# Fitting a nanobody to a greasy surface with acidic edges

How do you cover a patch of aromatic and aliphatic side chains when glutamates sit at either end of it? Hydrophobic groups benefit from being shielded from water, while carboxylates need polar partners to replace the water they lose. This is the problem posed by a largely helical site on a plasmid stabilization protein from Flavobacteriaceae. All structures and outcomes here come from computation, not experiment.

The target sequence: MVREIIWTNNAEADLNFCFSEFLEHCESLDVTKRIFIEIYNSVSILATNAEIYKLDLLKKNNKGNIRFFEKHSYRISYLIDTKFVYILRIRPSRKEPLEF

The starting nanobody: EVQLVESGGGLVQPGGSLRLSCAASGFDFERYAMYWVRQAPGKGLEWVATIGLRGSRKYYVDSVKGRFTISRDNAKKSLYLQMNSLRAEDTAVYYCARQELIVSSSRLLFDFLYYRGQGTLVTVSS

Structure prediction before any mutation:
Amino acid sequence: MVREIIWTNNAEADLNFCFSEFLEHCESLDVTKRIFIEIYNSVSILATNAEIYKLDLLKKNNKGNIRFFEKHSYRISYLIDTKFVYILRIRPSRKEPLEF
Amino acid sequence: EVQLVESGGGLVQPGGSLRLSCAASGFDFERYAMYWVRQAPGKGLEWVATIGLRGSRKYYVDSVKGRFTISRDNAKKSLYLQMNSLRAEDTAVYYCARQELIVSSSRLLFDFLYYRGQGTLVTVSS
Repeated sequence: MVREIIWTNNAEADLNFCFSEFLEHCESLDVTKRIFIEIYNSVSILATNAEIYKLDLLKKNNKGNIRFFEKHSYRISYLIDTKFVYILRIRPSRKEPLEF
Repeated sequence: EVQLVESGGGLVQPGGSLRLSCAASGFDFERYAMYWVRQAPGKGLEWVATIGLRGSRKYYVDSVKGRFTISRDNAKKSLYLQMNSLRAEDTAVYYCARQELIVSSSRLLFDFLYYRGQGTLVTVSS
């Protein structure tokens, strides 16, 4: 089964903010762009393999459909639905999880 | 609604200076990287400078390095461009813009200019 990847408004806003924050510490605009392209691309496997990553046990009412993985020290959380995978949040891995 | 209003343009002689300002409203200014772009008569948009959300990193196109300084004041929600040693080639409409990443189904889009002001004209002429 192949699911469609849906970026939520929160996840898009998170990606925007993480990019802007990364610019404070990176020497190169091009490197920052490449890292964030790689983060964006990292979700593509979820269309066919959504259940390969860990459950997000810190989310309320998680019945095995909210999971996460890490790419470039960012934690990406997502929701598995029948036809869709929703990208929920993106944040630096060292920060406390967001409550949904 | 997001608003960006540029000011400070004008006519100046070669070697002169101008300071451009951009007033931002309708969004959380301190959470966005900002940049200046310019459009010379009959030409496309050219990126000029980018500043990070706290101002600790600044990036410039080679043609303006050492002459232009981008800065921001997050308390006043304002962006600035100090332009020194101006040359005829700096003649353009200058726009301030908010950094935007747009997620599409096929790619991540950078430097998409949905949010920019109407511009301020800088003319460098003898």

Numbering runs sequentially along each chain, with no antibody scheme. The nanobody's first binding loop, CDR1, meets target Phe17 and Ser20. CDR2 gathers around target Leu23 and Glu24 at the end of a helix, and CDR3 covers the target's Trp7, Leu15, Phe19, Phe36, Ile37 and Tyr40. Each round makes one or more swaps in the current lead, the best design so far.

## CDR2 at the end of the helix

Relative to the starting design, Arg57Asn weakens the predicted association. Arginine lies against target Leu23, Glu24 and Glu27, whereas asparagine reaches only Glu24. It adds a hydrogen bond to that residue's backbone, but binder Leu53 and Ser56 each lose a contact with the same glutamate. The shorter side chain probably covers too little of this edge.

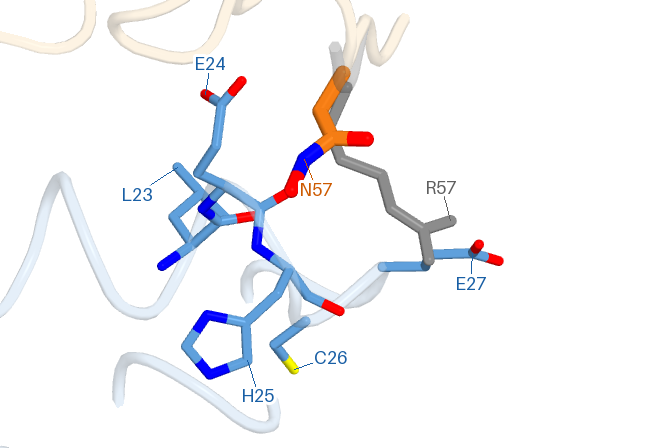
Arg57Asn beside target Leu23 through Glu27, with the old side chain gray, the new one orange and target residues blue. The close-ups each come from a single predicted structure, whose polar contacts are dashed; some don't hold up in repeat predictions, and the text doesn't count them.

Next is Arg57Asn + Gln99Glu + Val103Phe, and the computed verdict is an impaired binder. In the lead, Gln99 rests on target Phe19, and Val103 sits among target Trp7, Glu12 and Tyr40. The variant cannot be placed reliably, so its contacts offer no explanation, though it does include the asparagine that already fared poorly alone.

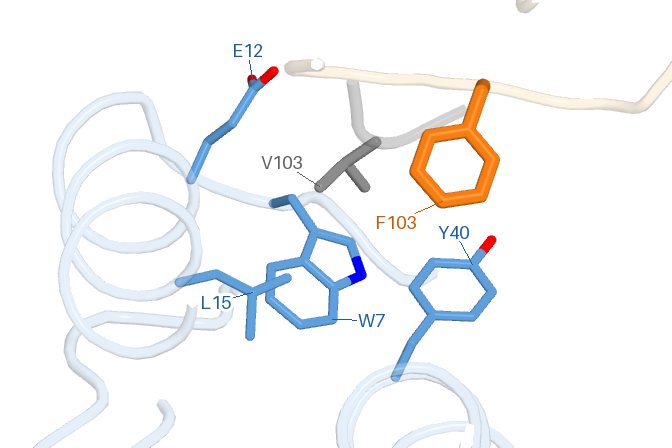
Val103Phe, with the variant laid onto the earlier design's pose, near target Trp7, Glu12, Leu15 and Tyr40.

## CDR1 along the helix

For Arg31Phe + Ala33Leu, the predicted call is worse. The original arginine leans on target Phe17, and the alanine's backbone hydrogen-bonds to target Ser20. Crowding by the new side chains is conceivable, but the modelled pose is too uncertain to blame either swap.

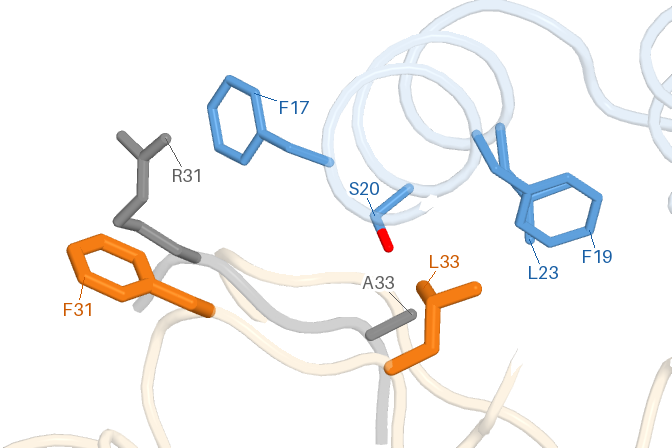
Arg31Phe + Ala33Leu near target Phe17, Phe19, Ser20 and Leu23.

Arg31Leu leaves the predicted association about where it was. Leucine only grazes target Phe17 and Ser20, which suggests that arginine's fuller contact with the ring is not essential. The lead keeps its arginine.

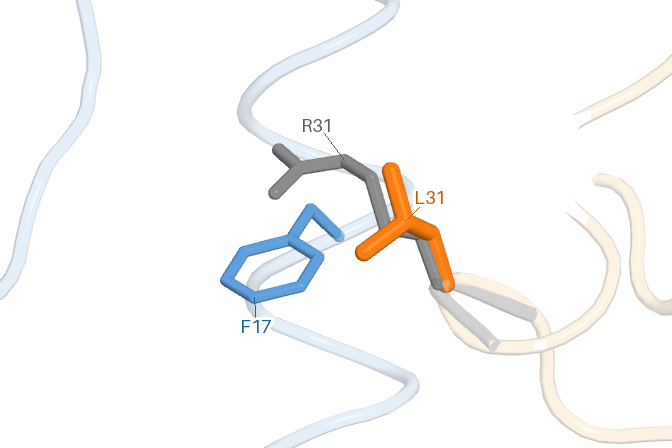
Arg31Leu beside target Phe17.

## Around target Tyr40 and Glu24

Arg107Gln comes back as a roughly equivalent binder in the prediction and is not adopted. Both residues hydrogen-bond to target Tyr40 through their backbone, an interaction that needs no positive charge.

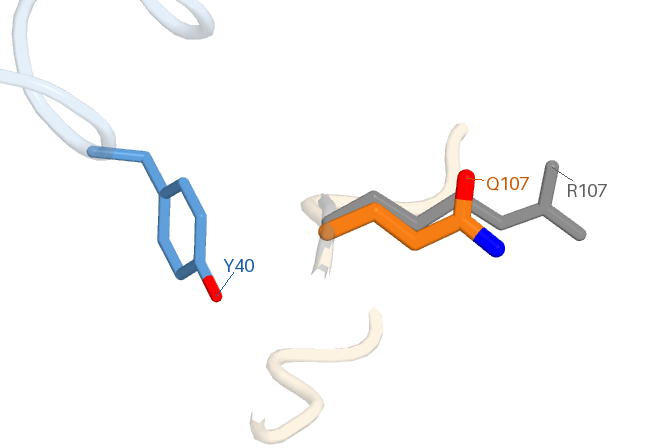
Arg107Gln beside target Tyr40.

The computed call on Gly52Ser + Val103Pro is better, and the pair enters the lead. Glycine hardly reaches target Glu24, while serine hydrogen-bonds to it and nestles against both it and Leu23. Proline, which has no backbone NH, gives up valine's hydrogen bond to target Glu12, but keeps the packing on Trp7, Glu12 and Tyr40 and adds Leu15. Binder Leu108 meanwhile shifts from target Leu15 to Ile37.

A hydroxyl suits a carboxylate, and a compact ring suits a hydrophobic hollow. Either swap, or both, could account for the gain.

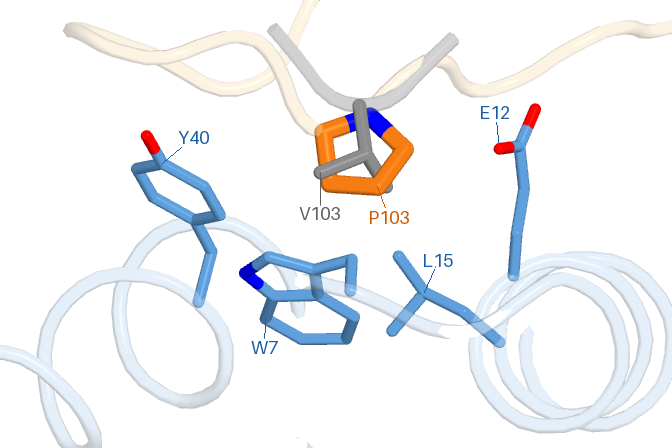
Val103Pro among target Trp7, Glu12, Leu15 and Tyr40.

Against this new lead, Pro103Tyr weakens the modelled association. Tyrosine still touches target Trp7, Glu12 and Tyr40 but misses Leu15. Binder Arg107 also loses its bond to target Tyr40, and binder Leu108 comes off target Phe36. The large ring appears to displace the surrounding loop.

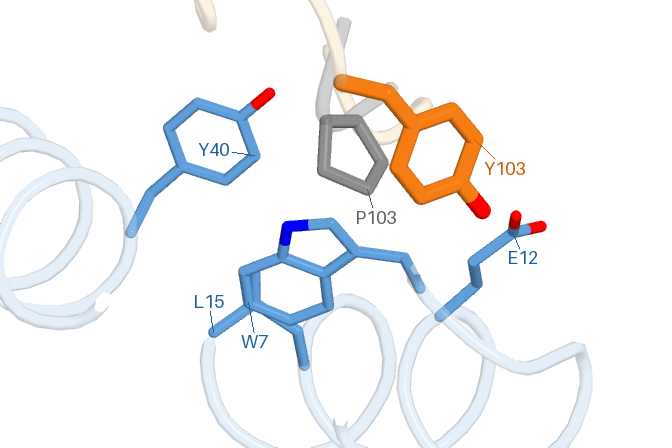
Pro103Tyr among target Trp7, Glu12, Leu15 and Tyr40.

For Tyr35His + Arg54His + Leu101Tyr, the predicted verdict is a severely impaired binder. Leu101 lies on target Leu15 and Phe19 and bonds to Asn16 through its backbone, and tyrosine retains only the Leu15 contact. His54 stays against target Glu24 but lacks arginine's salt bridge, while His35 loses a faint contact with target Phe19. With losses at both ends of the site, no one swap can be singled out.

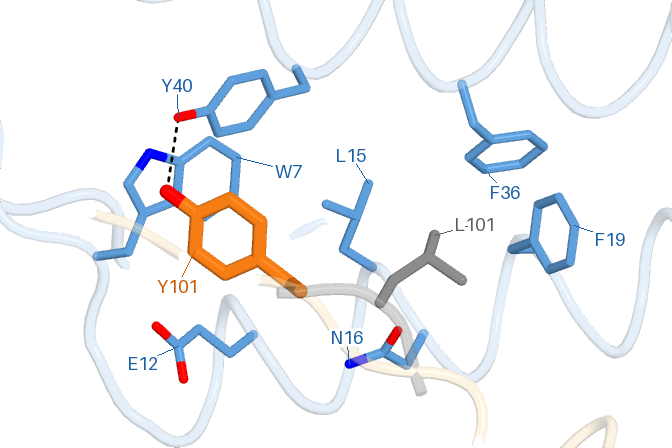
Leu101Tyr with target Trp7, Glu12, Leu15, Asn16, Phe19, Phe36 and Tyr40.

Ala33Gly + Arg54Gly + Ser104Lys is computed to be far worse. Gly33 gains a backbone hydrogen bond to target Ser20, and Lys104 preserves serine's backbone bond to target Tyr40. Gly54, however, has no side chain to cover target Glu24 or pair with its charge, and binder Leu53 and Arg57 lose some packing too. A looser CDR2 is a plausible cause, though this round does not isolate it.

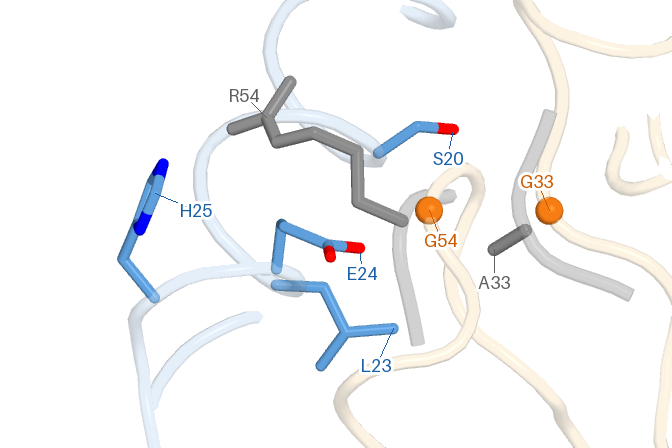
Arg54Gly + Ala33Gly near target Ser20, Leu23, Glu24 and His25.

## The base of CDR3

Relative to the current lead, Tyr114Lys strengthens the predicted association and is carried forward. Neither residue makes steady contact with the target, so the contacts do not explain this. An added positive charge might complement the acidic site from a distance, or the swap might alter how CDR3 sits, but both ideas are conjecture.

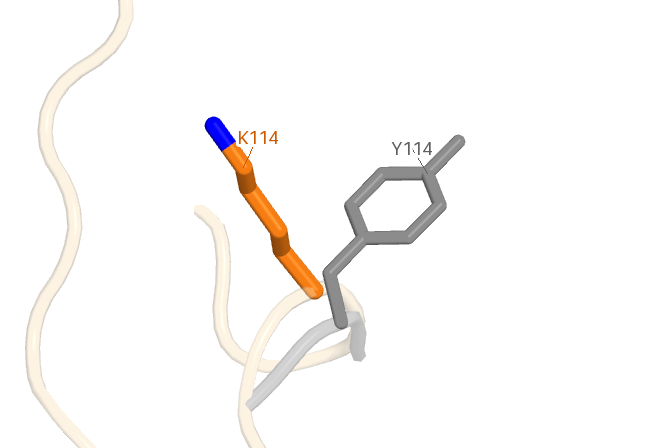
Tyr114Lys, with no target residue close enough to be drawn.

## The hydrophobic face and its polar rim

Arg57Lys + Gln99Asp + Arg107Gly yields an impaired binder in the model. Lys57 touches target Glu24 and His25 but gives up Leu23, Cys26 and Glu27. In the current lead, Gln99 hydrogen-bonds to target Asn16 and Ser20 and rests on Phe19, whereas aspartate only brushes that area. Gly107 loses the backbone bond to target Tyr40. Any of these losses could contribute.

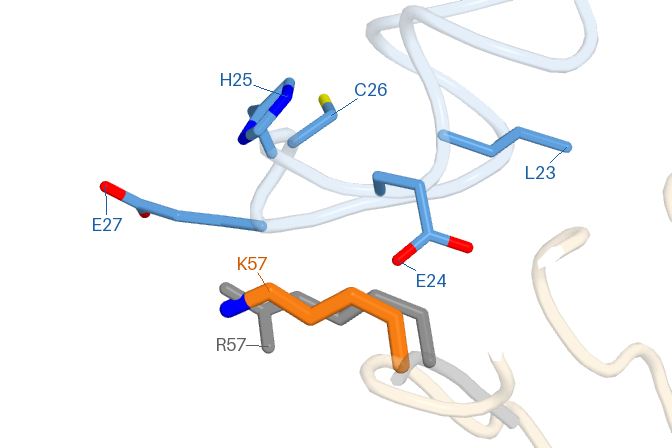
Arg57Lys beside target Leu23 through Glu27.

For Leu108Thr, the predicted call is worse. Leucine spans target Phe36, Ile37 and Tyr40, and the shorter, more polar threonine finds no lasting contact. Binder Leu109 moves onto Ile37 and Tyr40, while the backbone bonds from binder Ser104 and Arg107 to Tyr40 give way to one from Pro103. The rearranged loop apparently cannot make up for the missing leucine.

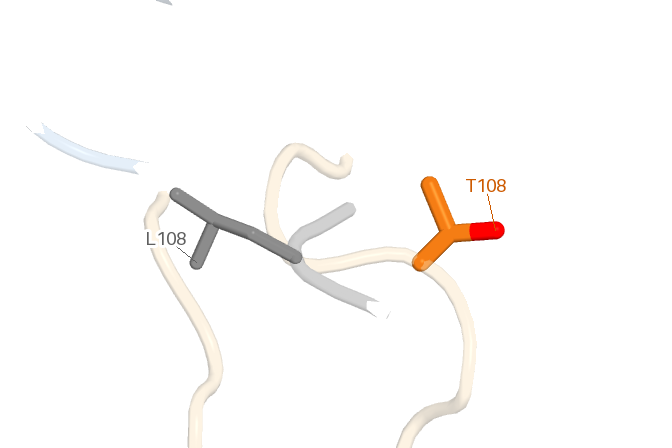
Leu108Thr, with the old binder laid onto the new pose and no target residue close enough to be drawn.

On its own, Arg57Lys makes little difference to the predicted association, so the lead stands. Lysine gives up target Leu23 and Cys26 but gains a salt bridge to Glu27 and a hydrogen bond to the Glu24 backbone. Set beside the asparagine result, this suggests that a long, positive side chain is what suits the position.

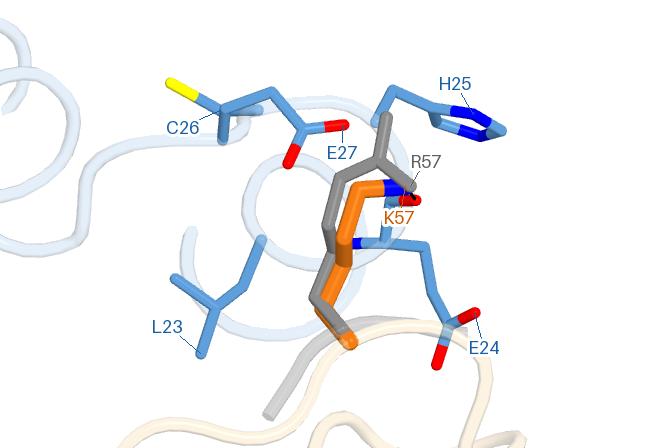
Arg57Lys with target Leu23, Glu24, His25, Cys26 and Glu27.

The computed verdict on Gln99Asn is an essentially equivalent binder, and glutamine stays. One methylene shorter, asparagine loses the hydrogen bonds to target Asn16 and Ser20 and only skims Phe19. Those bonds may be worth little overall, as often happens when water can take a polar partner's place.

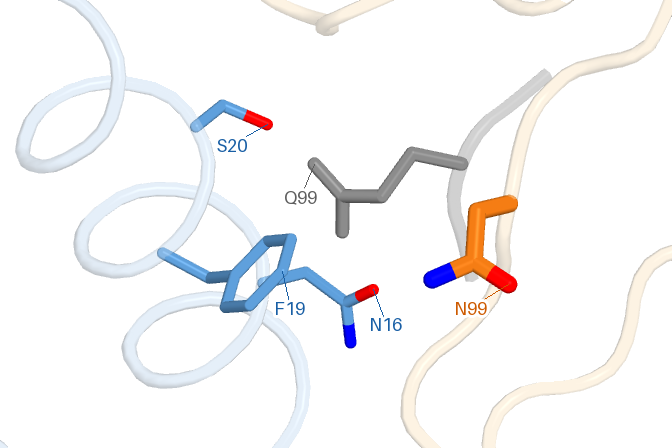
Gln99Asn near target Asn16, Phe19 and Ser20.

Ser52Asn is predicted to be far worse. Asparagine still touches target Glu24 but loses serine's hydrogen bond to it and the packing on Leu23. Binder Arg54 loses its backbone bond to Glu24 as well, and binder Leu53 leaves target Glu21. Polarity alone seems insufficient here: the larger amide probably fits poorly in the middle of CDR2.

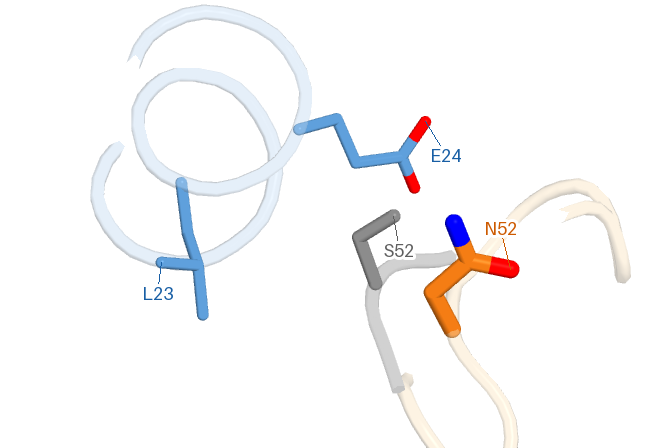
Ser52Asn beside target Leu23 and Glu24.

Compared with the current lead, Arg107Leu weakens the modelled association. The backbone bond to target Tyr40 survives, so the contacts give no reason. Since glutamine was tolerated earlier, this position may prefer a side chain that is comfortable in water.

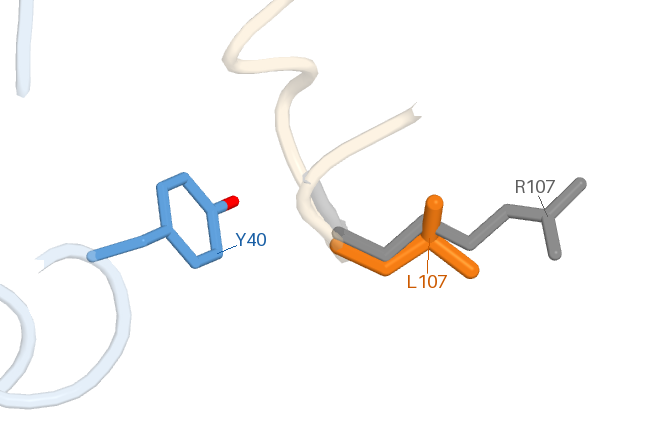
Arg107Leu beside target Tyr40.

## Where CDR2 and CDR3 meet the target

For Leu53Val + Arg57Lys + Glu100Thr, the predicted verdict is an improved binder, and all three swaps join the lead. Valine drops leucine's contact with target Glu21 but holds Ser20 and Glu24. Lys57 again forms a salt bridge with target Glu27. Thr100 only grazes target Asn16, yet it removes a negative charge that sat close to target Glu12. In CDR1, Tyr32 and Ala33 settle onto target Phe17 and Ser20, respectively.

Relief of charge repulsion is an appealing explanation, particularly as Arg57Lys alone changed little. Still, the valine or the combination could matter just as much.

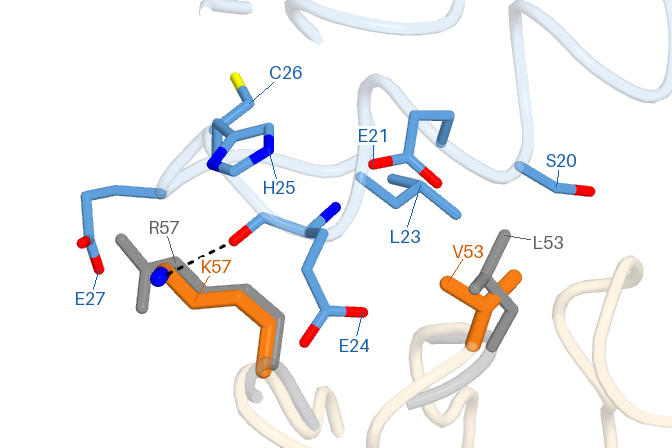
Arg57Lys + Leu53Val near target Ser20, Glu21 and Leu23 through Glu27.

The computed call on Ser52Val + Phe110Asn is far worse. Valine keeps the packing on target Leu23 and Glu24 but has no hydroxyl to offer the glutamate, and binder Val53 and Ser56 each lose a hydrogen bond to it too. Where Phe110 covers target Phe19, Lys33 and Ile37, asparagine scarcely reaches Lys33. Polar and hydrophobic contacts are lost together, so their shares of the damage are unknown.

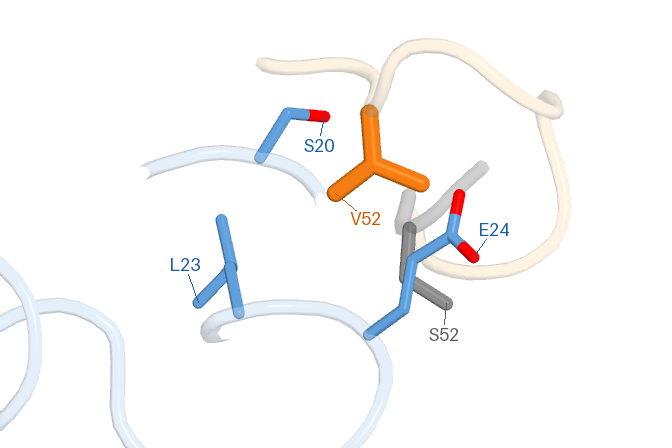
Ser52Val beside target Ser20, Leu23 and Glu24.

## The whole interface

The best design overall carries Gly52Ser + Leu53Val + Arg57Lys + Glu100Thr + Val103Pro + Tyr114Lys. It is predicted to be a far better binder than the start, and its interface is modelled with confidence.

Its sequence: EVQLVESGGGLVQPGGSLRLSCAASGFDFERYAMYWVRQAPGKGLEWVATISVRGSKKYYVDSVKGRFTISRDNAKKSLYLQMNSLRAEDTAVYYCARQTLIPSSSRLLFDFLKYRGQGTLVTVSS

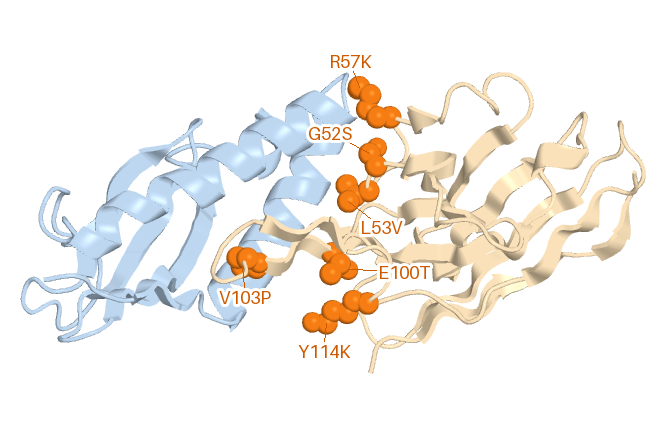
The final complex, with the target pale blue, the binder pale orange and side chains that differ from the start shown as orange spheres.

At the acidic end of the site, the predictions favor a CDR2 that surrounds target Glu24 with hydrogen bonds. That means a small hydroxyl at binder position 52, supported by Ser56, and long, positive side chains at 54 and 57. Either arginine or lysine serves at 57, while the case for Arg54 rests on combined swaps.

On the hydrophobic face, they favor a compact residue such as proline at binder position 103 and leucine at 108. Leu101 and Phe110 also look worth keeping, although neither was changed alone. Binder positions 104 and 107 hold target Tyr40 through their backbones, with a polar side chain preferred at 107. Positions 31 and 99 allow some variation, and lysine is favored over tyrosine at 114 for reasons the contacts do not reveal.

The predictions argue against asparagine at binder positions 52 and 57, a bulky aromatic at 103 and short polar replacements for CDR3's hydrophobic anchors. More tentatively, they also argue against an acid at 100, where it faces the target's own Glu12.